A binder for this site on a rhodanese-like domain-containing protein from Pseudomonadota has to satisfy several kinds of chemistry at once. One part of the surface mixes arginines with leucine and aromatic side chains, while another is a polar loop of acids, amides and a histidine. Covering such groups strips away their water, so the binder must offer them something in return.

The target sequence is: MGKALLDRARQRAQLFDVNFAGLVYPSEAWSLFRSGLAALIDVRTSEERKYVGRVPDTQHVPWRAGSNMAINPKFLQQIKGIAPKEAVVLLLSRSGGRSTEATEALAKAGYENAFSVLEGFEGELDNHQQRGTYNGWRYSKLPWIQD

The starting design, a 92-residue minibinder, is: MSLAVDIGLFLVRIAVKVYREFPNDKNLKKLIVKKIRKKLGKKMKKVVKTFKNKELREEALDYLKSMKAEQSPERQISFQIVEEFIEELKNE

Folding the sequences together gives this model.
């Protein structure tokens, strides 16, 4: 079950032409995380977790922070503190952008089992500049909490 | 999720991005198809092979149609174009 999900996720690397292990959809990420097969790491800001919402029991290491959204210079150090290079790690961002950047950074640092979560927590922008209308963690009715 | 559905969702993401950038283009379908073919490049052969298989094609189309039903009329345009693109690949 979990190995099949990871195999599919790795096949997506070729389709999406990415330089890391692969990508998972939100429902796949939740399945791997709740079954203990992967760490799920939120790379959004603390403000996003507090005011928009978050996945319960996830680890948090922001990829970008501050008023100018500069890359977190301690990102790799903080990841190493919570997951070894051999671990299966899934990175979650707002819509997949920051998680893809962060996953690429992990892959360059030797994380061969790092995956980006497609669609993100809020989902991608639609034709009316709104999120959550056709994809995303919350759109998929997966567990999340706020405050 | 099957490979066919993965490809279908990938194509919709391309279509949505093109629509957002050029919402009033009279040749929107041609623009989207051009962008899809350019983005796929060499992978186009695998995509054609996948969607020539009736079962895989129908699986992807059924999934996209179910998602389209939940969308605004404007977003349904992007889904419809991708569905048409997938249907036409059976003849390539």
């Amino acid at each position: 079950m979990g190995k099949a999900l990871l195999d599919r996720a790795r096949q997506r690397a070729q389709l999406f032409d990415v330089n890391f292990a692969g990508l998972v959809y939100p429902s796949e990420a939740w399945s791997l995380f709740r079954s203990g097969l992967a760490a799920l790491i939120d790379v959004r800001t603390s403000e996003e977790r507090k005011y928009v919402g978050r996945v319960p029991d996830t680890q948090h290491v922001p990829w970008r922070a501050g008023s100018n959204m500069a890359i977190n210079p301690k990102f790799l150090q903080q990841i190493k503190g919570i997951a070894p290079k051999e671990a299966v790690v899934l990175l979650l961002s707002r819509s997949g952008g920051r998680s893809t950047e962060a996953t690429e950074a992990l892959a360059k640092a030797g994380y061969e089992n790092a995956f980006s979560v497609l669609e993100g927590f809020e989902g991608e922008l639609d034709n009316h500049q709104q999120r959550g209308t056709y994809n995303g963690w919350r759109y998929s009715k997966l567990p999340w909490i706020q405050d | 999720m099957s490979l066919a559905v993965d490809i279908g969702l990938f194509l919709v993401r391309i279509a949505v991005k093109v629509y957002r950038e050029f919402p009033n283009d009279k040749n929107l379908k041609k623009l989207i198809v051009k962008k899809i073919r350019k983005k796929l490049g060499k992978k186009m052969k695998k995509v054609v092979k996948t969607f020539k298989n009736k079962e895989l094609r129908e699986e992807a189309l059924d999934y996209l149609k179910s998602m389209k039903a939940e969308q605004s009329p404007e977003r349904q345009i992007s889904f419809q174009i991708v569905e048409e693109f997938i249907e036409e690949l059976k003849n390539e």

Every structure and outcome here is a computed view of the interface, not a laboratory measurement.

At the start, the binder's first helix reaches from target Arg12, Leu15, Phe16 and Tyr25 to the target loop around Glu124 and Asn127. Its fifth helix meets target Asp126, His128 and Tyr134. Each design is compared with its parent, the best design up to that point.

Problem: After the E74D substitution, does predicted binding to the target go down?

Solution: No, it goes up sharply, and this design becomes the parent. In the fifth helix, binder Glu74 only rests against target His128. Asp74 keeps that contact and adds a hydrogen bond to His128 and a backbone hydrogen bond with target Asn127. The shorter side chain probably holds the same charge at a better distance from the loop. Elsewhere, binder Met1 gains a backbone hydrogen bond with target Glu28, and binder Val16 meets target Asp126.

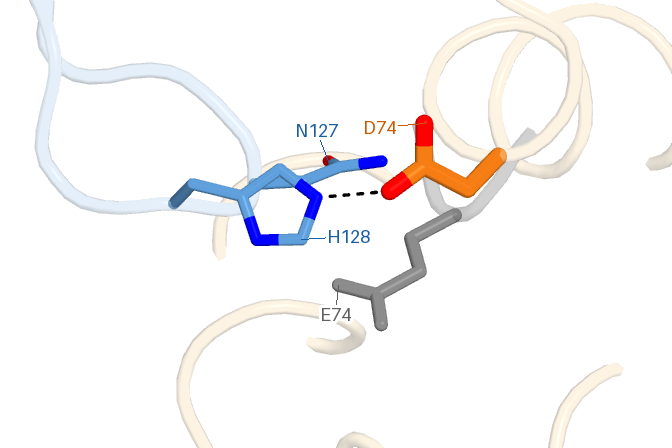
E74D, with the old side chain in gray, the new one in orange, and target Asn127 and His128 in blue. Here and below, any dashes link polar atoms that lie close in one sampled model; only those that persist from model to model count as bonds in the text.

Problem: Is the binder predicted to bind better with M1P and R13A?

Solution: No, far worse, and the parent stays. Binder Met1 lies against target Tyr25 and makes backbone hydrogen bonds with target Arg8 and Glu28, while Arg13, in the binder's first helix, forms a salt bridge with target Glu124. The new design cannot be placed reliably. Proline constrains the backbone and alanine removes the charge, so either could be responsible.

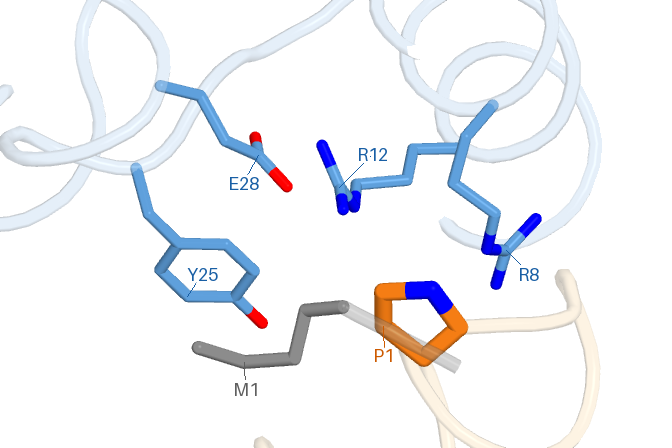
M1P laid onto the parent's pose, with target Arg8, Arg12, Tyr25 and Glu28.

Problem: Is F10W with R20L an upgrade?

Solution: No, it is a large predicted downgrade and is dropped. In the parent's first helix, Phe10 touches target Phe16, and Arg20 hydrogen-bonds to the backbone of target Leu125 while lying along Leu125, Asn127 and Gln129. No dependable arrangement emerges after the change. Tryptophan may be too bulky, and a leucine side chain cannot donate a hydrogen bond, but their effects are not separated.

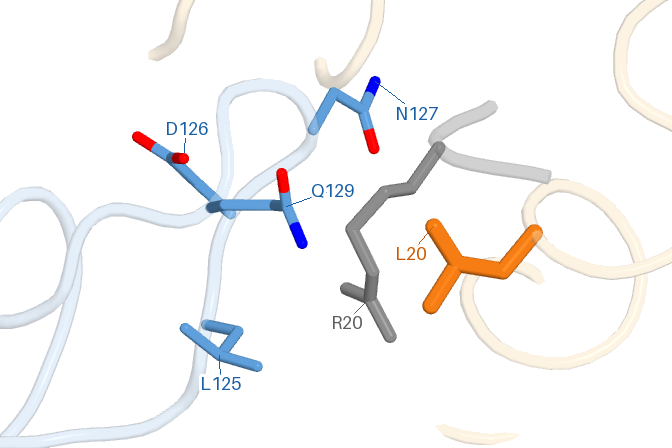
R20L, with target Leu125, Asp126, Asn127 and Gln129.

Problem: What does R20V do to affinity for the target?

Solution: It reduces predicted affinity, so Arg20 stays. Binder Val20 only grazes target Asp126 and Asn127, giving up arginine's broad contact with the loop and its bond to the Leu125 backbone. Reach and hydrogen bonding both seem useful here. Binder Met67 gains contact with target Tyr134, but binder Gln71 loses a hydrogen bond to target Tyr139.

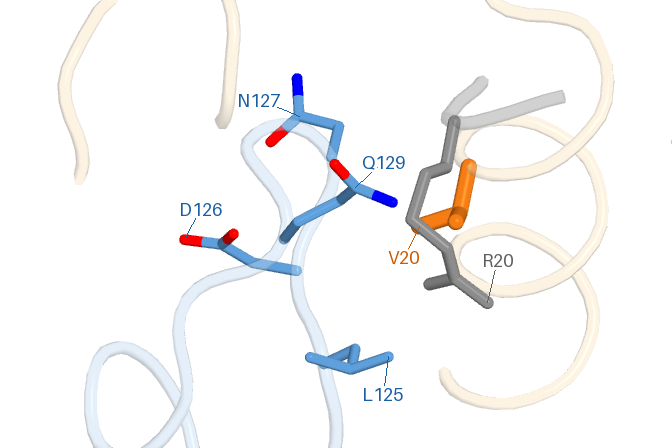
R20V, with target Leu125, Asp126, Asn127 and Gln129.

Problem: Does R75M weaken the interaction with the target?

Solution: No, the modelled interaction tightens, and R75M is carried forward. In the fifth helix, binder Arg75 forms a salt bridge with target Asp126, hydrogen-bonds to Gln130 and touches Thr133. Met75 instead settles against target Asp126, Asn127 and Tyr134. A flexible nonpolar chain is cheaper to bury than a charge, which may outweigh the lost polar contacts, including that of binder Gln71 with target Tyr139.

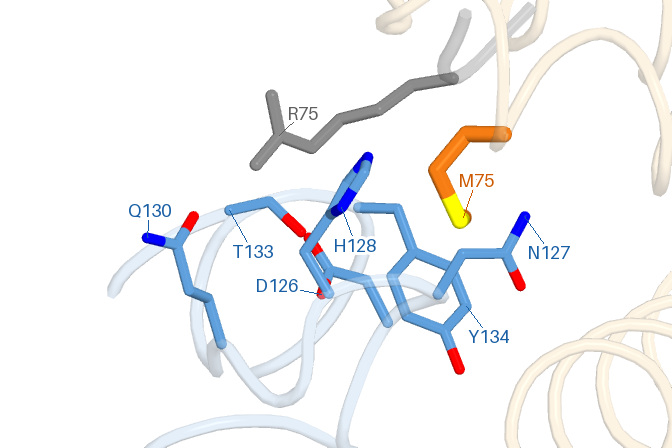
R75M, with target Asp126, Asn127, His128, Gln130, Thr133 and Tyr134.

Problem: After D6W and D74T, does predicted binding go down?

Solution: Yes, it falls steeply, and neither is kept. Asp6, in the binder's first helix, forms a salt bridge with target Arg12 and a hydrogen bond to target Tyr25, while binder Asp74 bonds to target Asn127 and His128. With both replaced, the binder's position is uncertain. Removing a carboxylate from each region plausibly loosens both, though the blame cannot be divided.

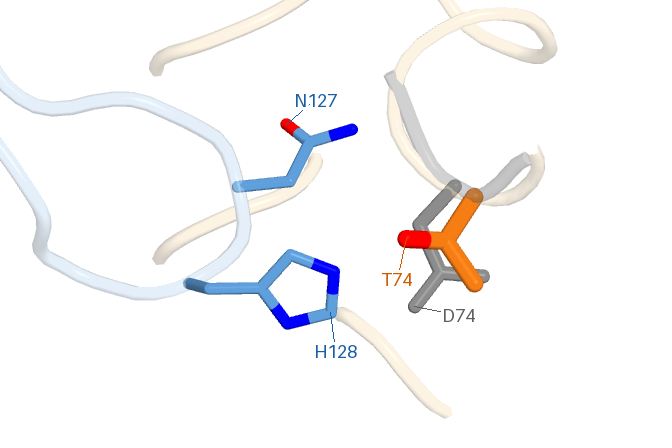
D74T laid onto the parent's pose, with target Asn127 and His128.

Problem: Is the binder expected to bind better with Q71E?

Solution: No, worse, so the parent stands. Gln71, in a binder loop, hydrogen-bonds to the backbone of target Thr133. Glu71 trades this for contact with target Tyr134 and a hydrogen bond to Tyr139. Glutamate lacks the amide's donor group, and the new contacts apparently do not repay the loss.

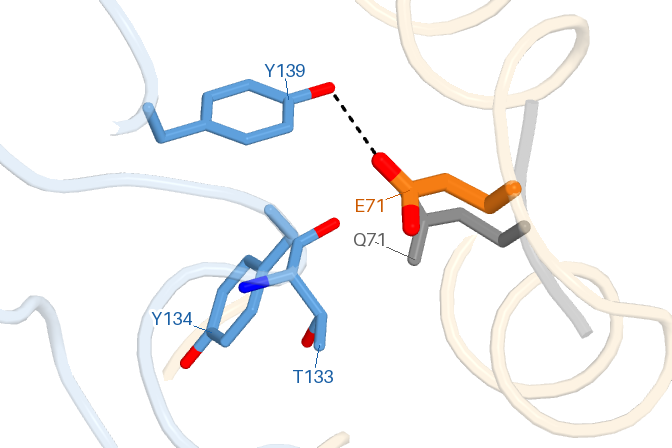
Q71E, with target Thr133, Tyr134 and Tyr139.

Problem: Is L9R with V16A an upgrade?

Solution: No, this pair in the first helix is a predicted downgrade and is set aside. Binder Arg9 keeps leucine's contact with target Tyr25 and adds a salt bridge to target Glu119. Binder Val16 sits against target Asp126 and Asn127, whereas Ala16 merely brushes Leu125, Asn127 and Tyr134. Binder Val12, Arg20 and Glu70 also gain contacts, so more contacts need not mean a better design. Lost valine packing may be the cost, but neither substitution is tested alone.

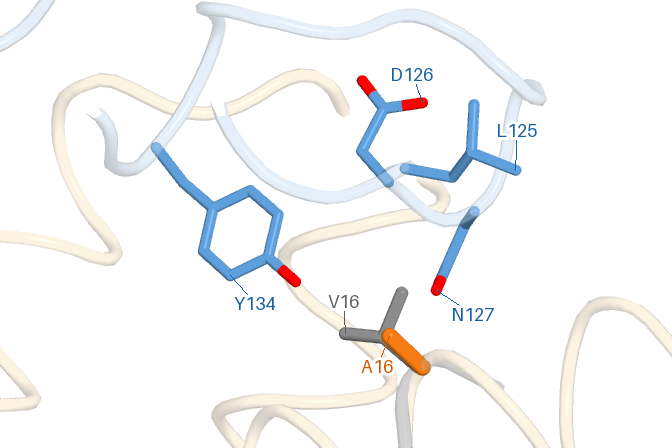
V16A, with target Leu125, Asp126, Asn127 and Tyr134.

Problem: What do Y19K and K26P do to affinity?

Solution: They raise predicted affinity, and both join the parent. In the first helix, binder Lys19 touches target Asn127 just as tyrosine does, and binder loop position 26 has no lasting target contact before or after. Binder Asp74 gains a hydrogen bond to target Asn127. Lysine may suit the acidic target loop and proline may stiffen the binder, but the contacts do not settle which matters.

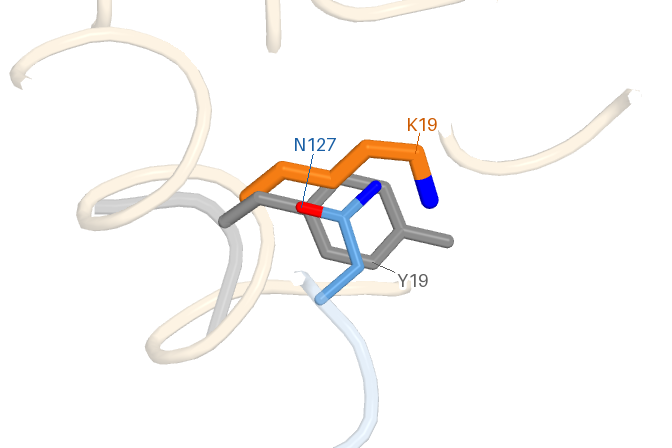
Y19K, with target Asn127.

Problem: Does K43W weaken the interaction?

Solution: No, the computed interaction is essentially unaffected, and Lys43 stays. From the binder's third helix, Lys43 touches target Leu15, and Trp43 reaches target Gln14 as well. Binder Phe10 gains contact with Leu15 as binder Ile7 loses it, and binder Asp6 now leans on target Tyr25. The large ring seems to rearrange packing without improving it.

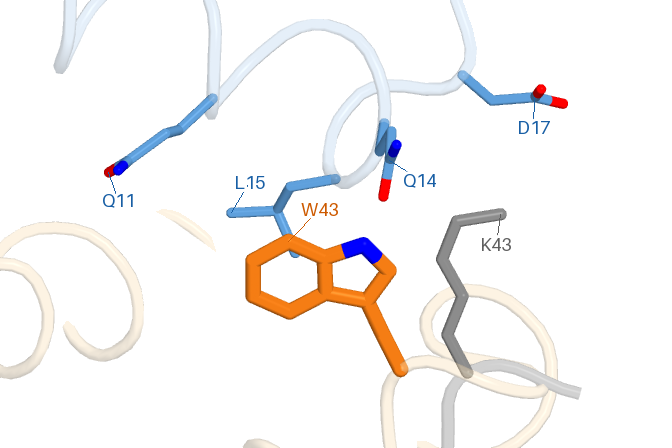
K43W, with target Gln11, Gln14, Leu15 and Asp17.

Problem: After F10N, does predicted binding go down?

Solution: Yes, it goes down, and the parent is unchanged. Binder Asn10 touches target Phe16, as Phe10 does, so the contacts alone do not explain the result. A small polar amide is probably a poorer partner for that aromatic ring than a hydrophobic side chain.

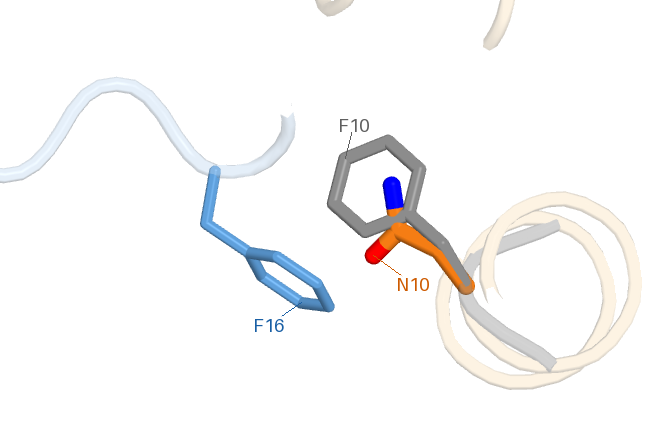
F10N, with target Phe16.

Problem: Is the binder predicted to bind better with D6I?

Solution: No, far worse, so Asp6 stays. In this parent, binder Asp6 forms salt bridges with target Arg8 and Arg12 and a hydrogen bond to Tyr25. Isoleucine's side chain can make none of these, and the design finds no trustworthy placement. As the only substitution, it points to a strong need for aspartate's polar contacts.

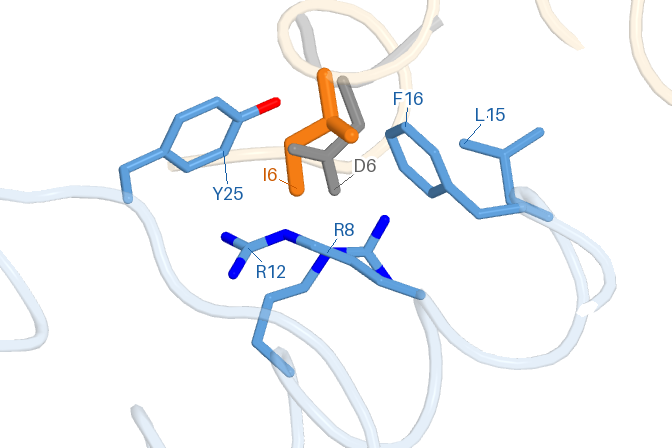
D6I laid onto the parent's pose, with target Arg8, Arg12, Leu15, Phe16 and Tyr25.

Problem: Is D74E with S78A an upgrade?

Solution: No, it is a predicted downgrade and is not kept. Binder Asp74 hydrogen-bonds to target Asn127 and His128, which Glu74 only skims. Further along the fifth helix, Ala78 loses serine's faint contact with Asn127. The result agrees with the earlier preference for the shorter acid, although S78A may contribute.

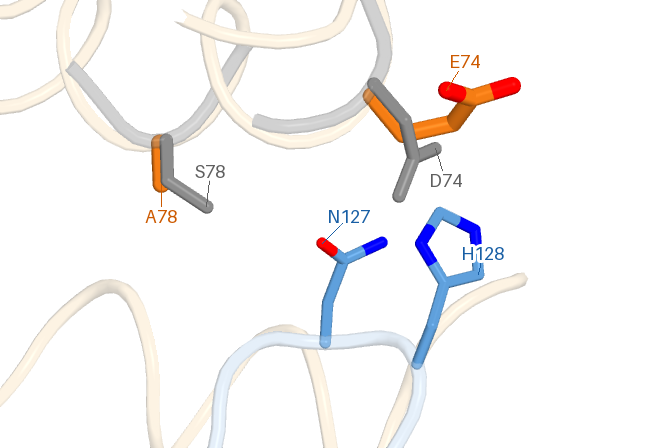
D74E and S78A, with target Asn127 and His128.

Problem: What do A4P and F10L do to affinity?

Solution: They raise predicted affinity, and both are carried forward. Binder Leu10 nestles against target Leu15, whereas Phe10 meets target Phe16. Position 4, early in the binder's first helix, has no persistent target contact either way. Binder Met1 gains backbone hydrogen bonds with target Arg12 and Glu28, and binder Asp6 gains packing against target Tyr25. Leucine may fit more closely, or proline may shape the start of the helix; the credit belongs to the pair.

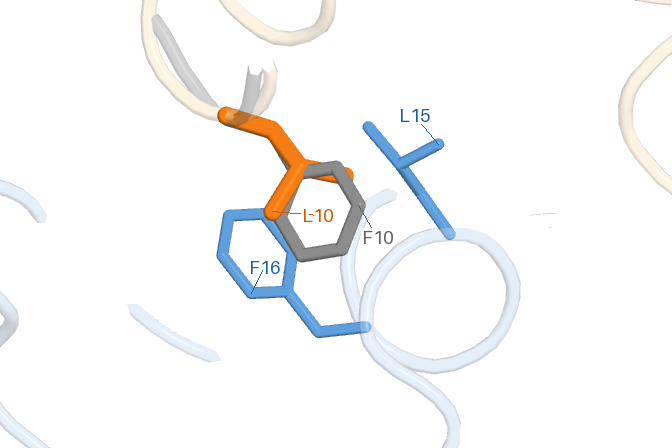
F10L, with target Leu15 and Phe16.

Problem: Does D6P weaken the interaction?

Solution: Yes, it greatly weakens the modelled interaction and is rejected. The links from binder Asp6 to target Arg12 and Tyr25 vanish, Pro6 holds no stable contact, and the binder sits differently on the target. Besides removing the charge, proline may disturb the helix at this position.

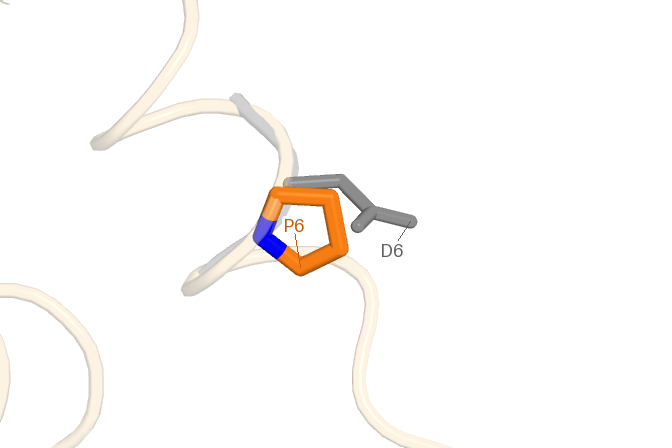
D6P, with the old binder laid onto the new pose and no target residue near enough to draw.

Problem: After M75I, does predicted binding go down?

Solution: Yes, by a large margin, so Met75 stays. Binder Ile75 keeps contact with target Tyr134 but loses Asp126 and Asn127. Binder Arg20 and Gln71 lose their hydrogen bonds to the backbones of target Asp126 and Thr133, respectively, and Arg20 also leaves target Gln129. Being hydrophobic appears insufficient, since the shorter, branched isoleucine probably cannot follow methionine's path.

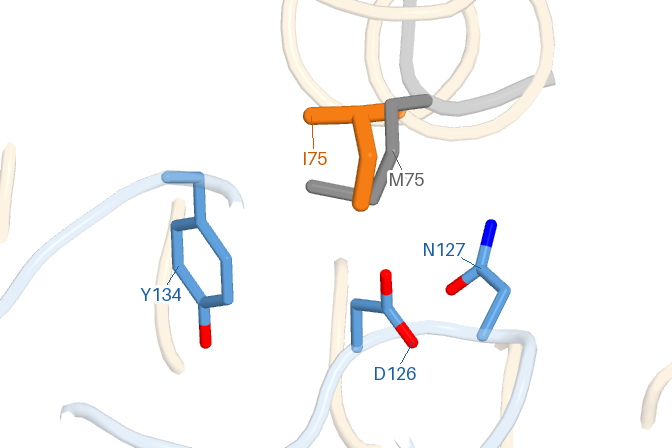
M75I, with target Asp126, Asn127 and Tyr134.

Problem: Is the binder expected to bind better with S2Q and M75Y?

Solution: No, far worse, and both are dropped. Binder loop position 2 scarcely reaches target Arg8 in either form, and binder Tyr75 touches target Asp126, Asn127 and Tyr134 as methionine does. However, hydrogen bonds disappear from binder Arg20, Gln71 and Asp74 to target Asp126, Thr133 and Asn127, respectively. The rigid ring may push its neighbours out of position, though S2Q cannot be ruled out.

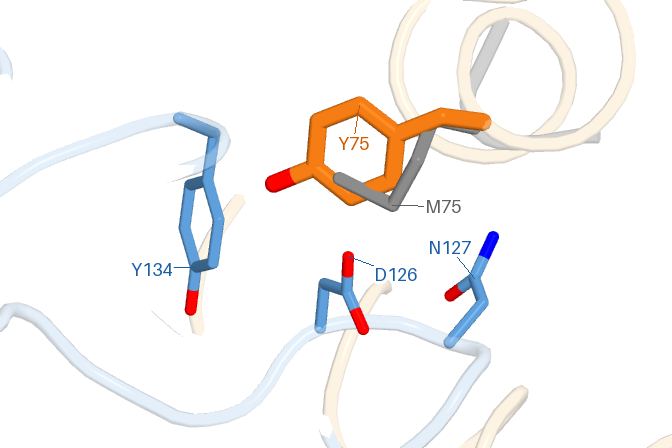
M75Y, with target Asp126, Asn127 and Tyr134.

Problem: Is K30E with K34E an upgrade?

Solution: No, it is predicted to be more of a sidegrade, and the parent stays. Both positions lie in the binder's second helix and make no sustained target contact as lysine or glutamate. That probably explains why reversing their charges matters so little.

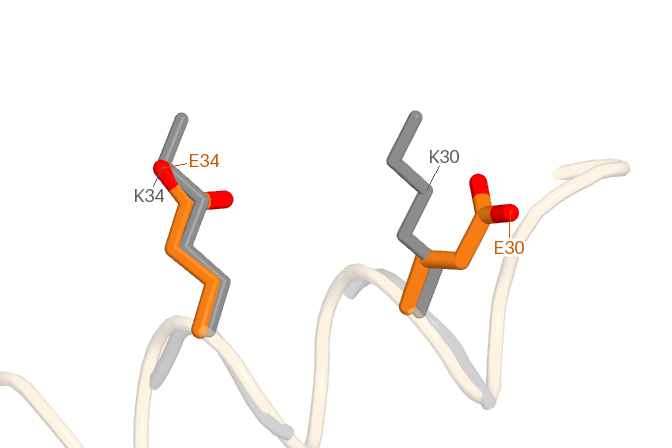
K30E and K34E, with no target residue near enough to draw.

Problem: What does D6A do to affinity?

Solution: It greatly reduces predicted affinity and is not kept. Alanine cannot supply binder Asp6's salt bridge to target Arg12 or its hydrogen bond to target Tyr25, and no reliable complex is predicted. Because alanine is small and suits helices, the missing carboxylate is a likelier cause than crowding or a distorted helix.

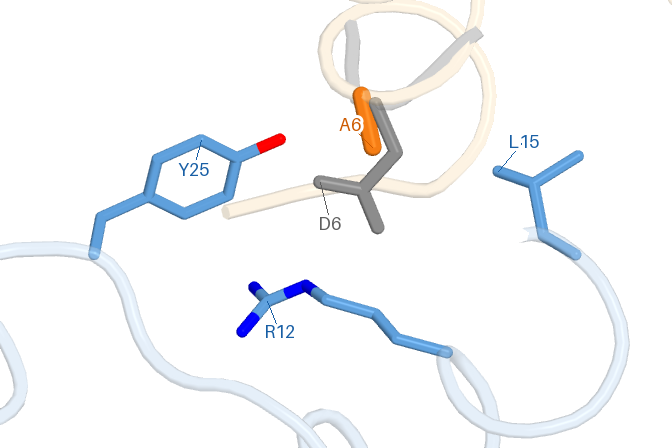
D6A laid onto the parent's pose, with target Arg12, Leu15 and Tyr25.

The best design overall carries A4P, F10L, Y19K, K26P, E74D and R75M. It is predicted to bind far better than the start, and its interface is modelled with confidence.

Its sequence is: MSLPVDIGLLLVRIAVKVKREFPNDPNLKKLIVKKIRKKLGKKMKKVVKTFKNKELREEALDYLKSMKAEQSPDMQISFQIVEEFIEELKNE

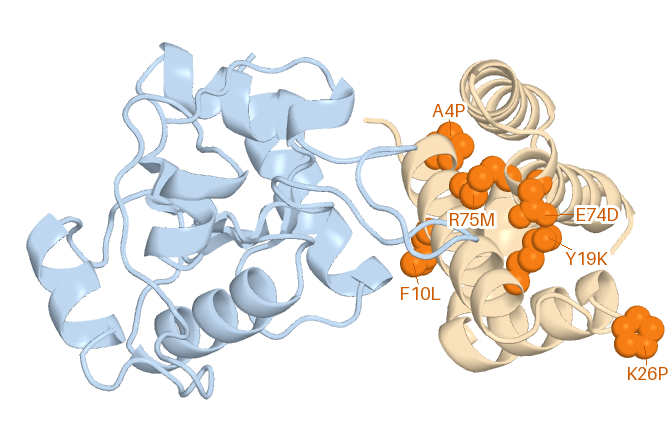
The whole final complex, with the target in pale blue, the binder in pale orange, and side chains that differ from the start as orange spheres.

On the arginine-bearing part of this target, the predictions favor aspartate at binder position 6, paired with target Arg12 and Tyr25. Isoleucine, proline and alanine there are each very costly. Hydrophobic binder residues surround it, with Met1 and Leu9 against target Tyr25, and Ile7 and Leu10 against target Leu15. Position 10 appears to prefer a moderately sized nonpolar side chain to a polar one, although leucine is tested only alongside Pro4.

Along the target's polar loop, the predictions favor side chains of the right length and hydrogen-bonding character: a short acid at binder position 74 for target Asn127 and His128, a long arginine at 20 for the backbone of target Leu125 and Asp126, and glutamine at 71 for the backbone of target Thr133. Binder position 75 does best with flexible, unbranched methionine. Binder Arg13, paired with target Glu124, and binder Val16 and Lys19 also line this loop, but the evidence for each comes from paired substitutions.

Extra bulk at binder position 43 and charge reversal at 30 and 34 bring no predicted benefit. The predictions argue against removing the acid at 6, swapping the arginine at 20 for a short nonpolar residue, placing glutamate at 71 or 74, and putting a branched or, probably, an aromatic side chain at 75.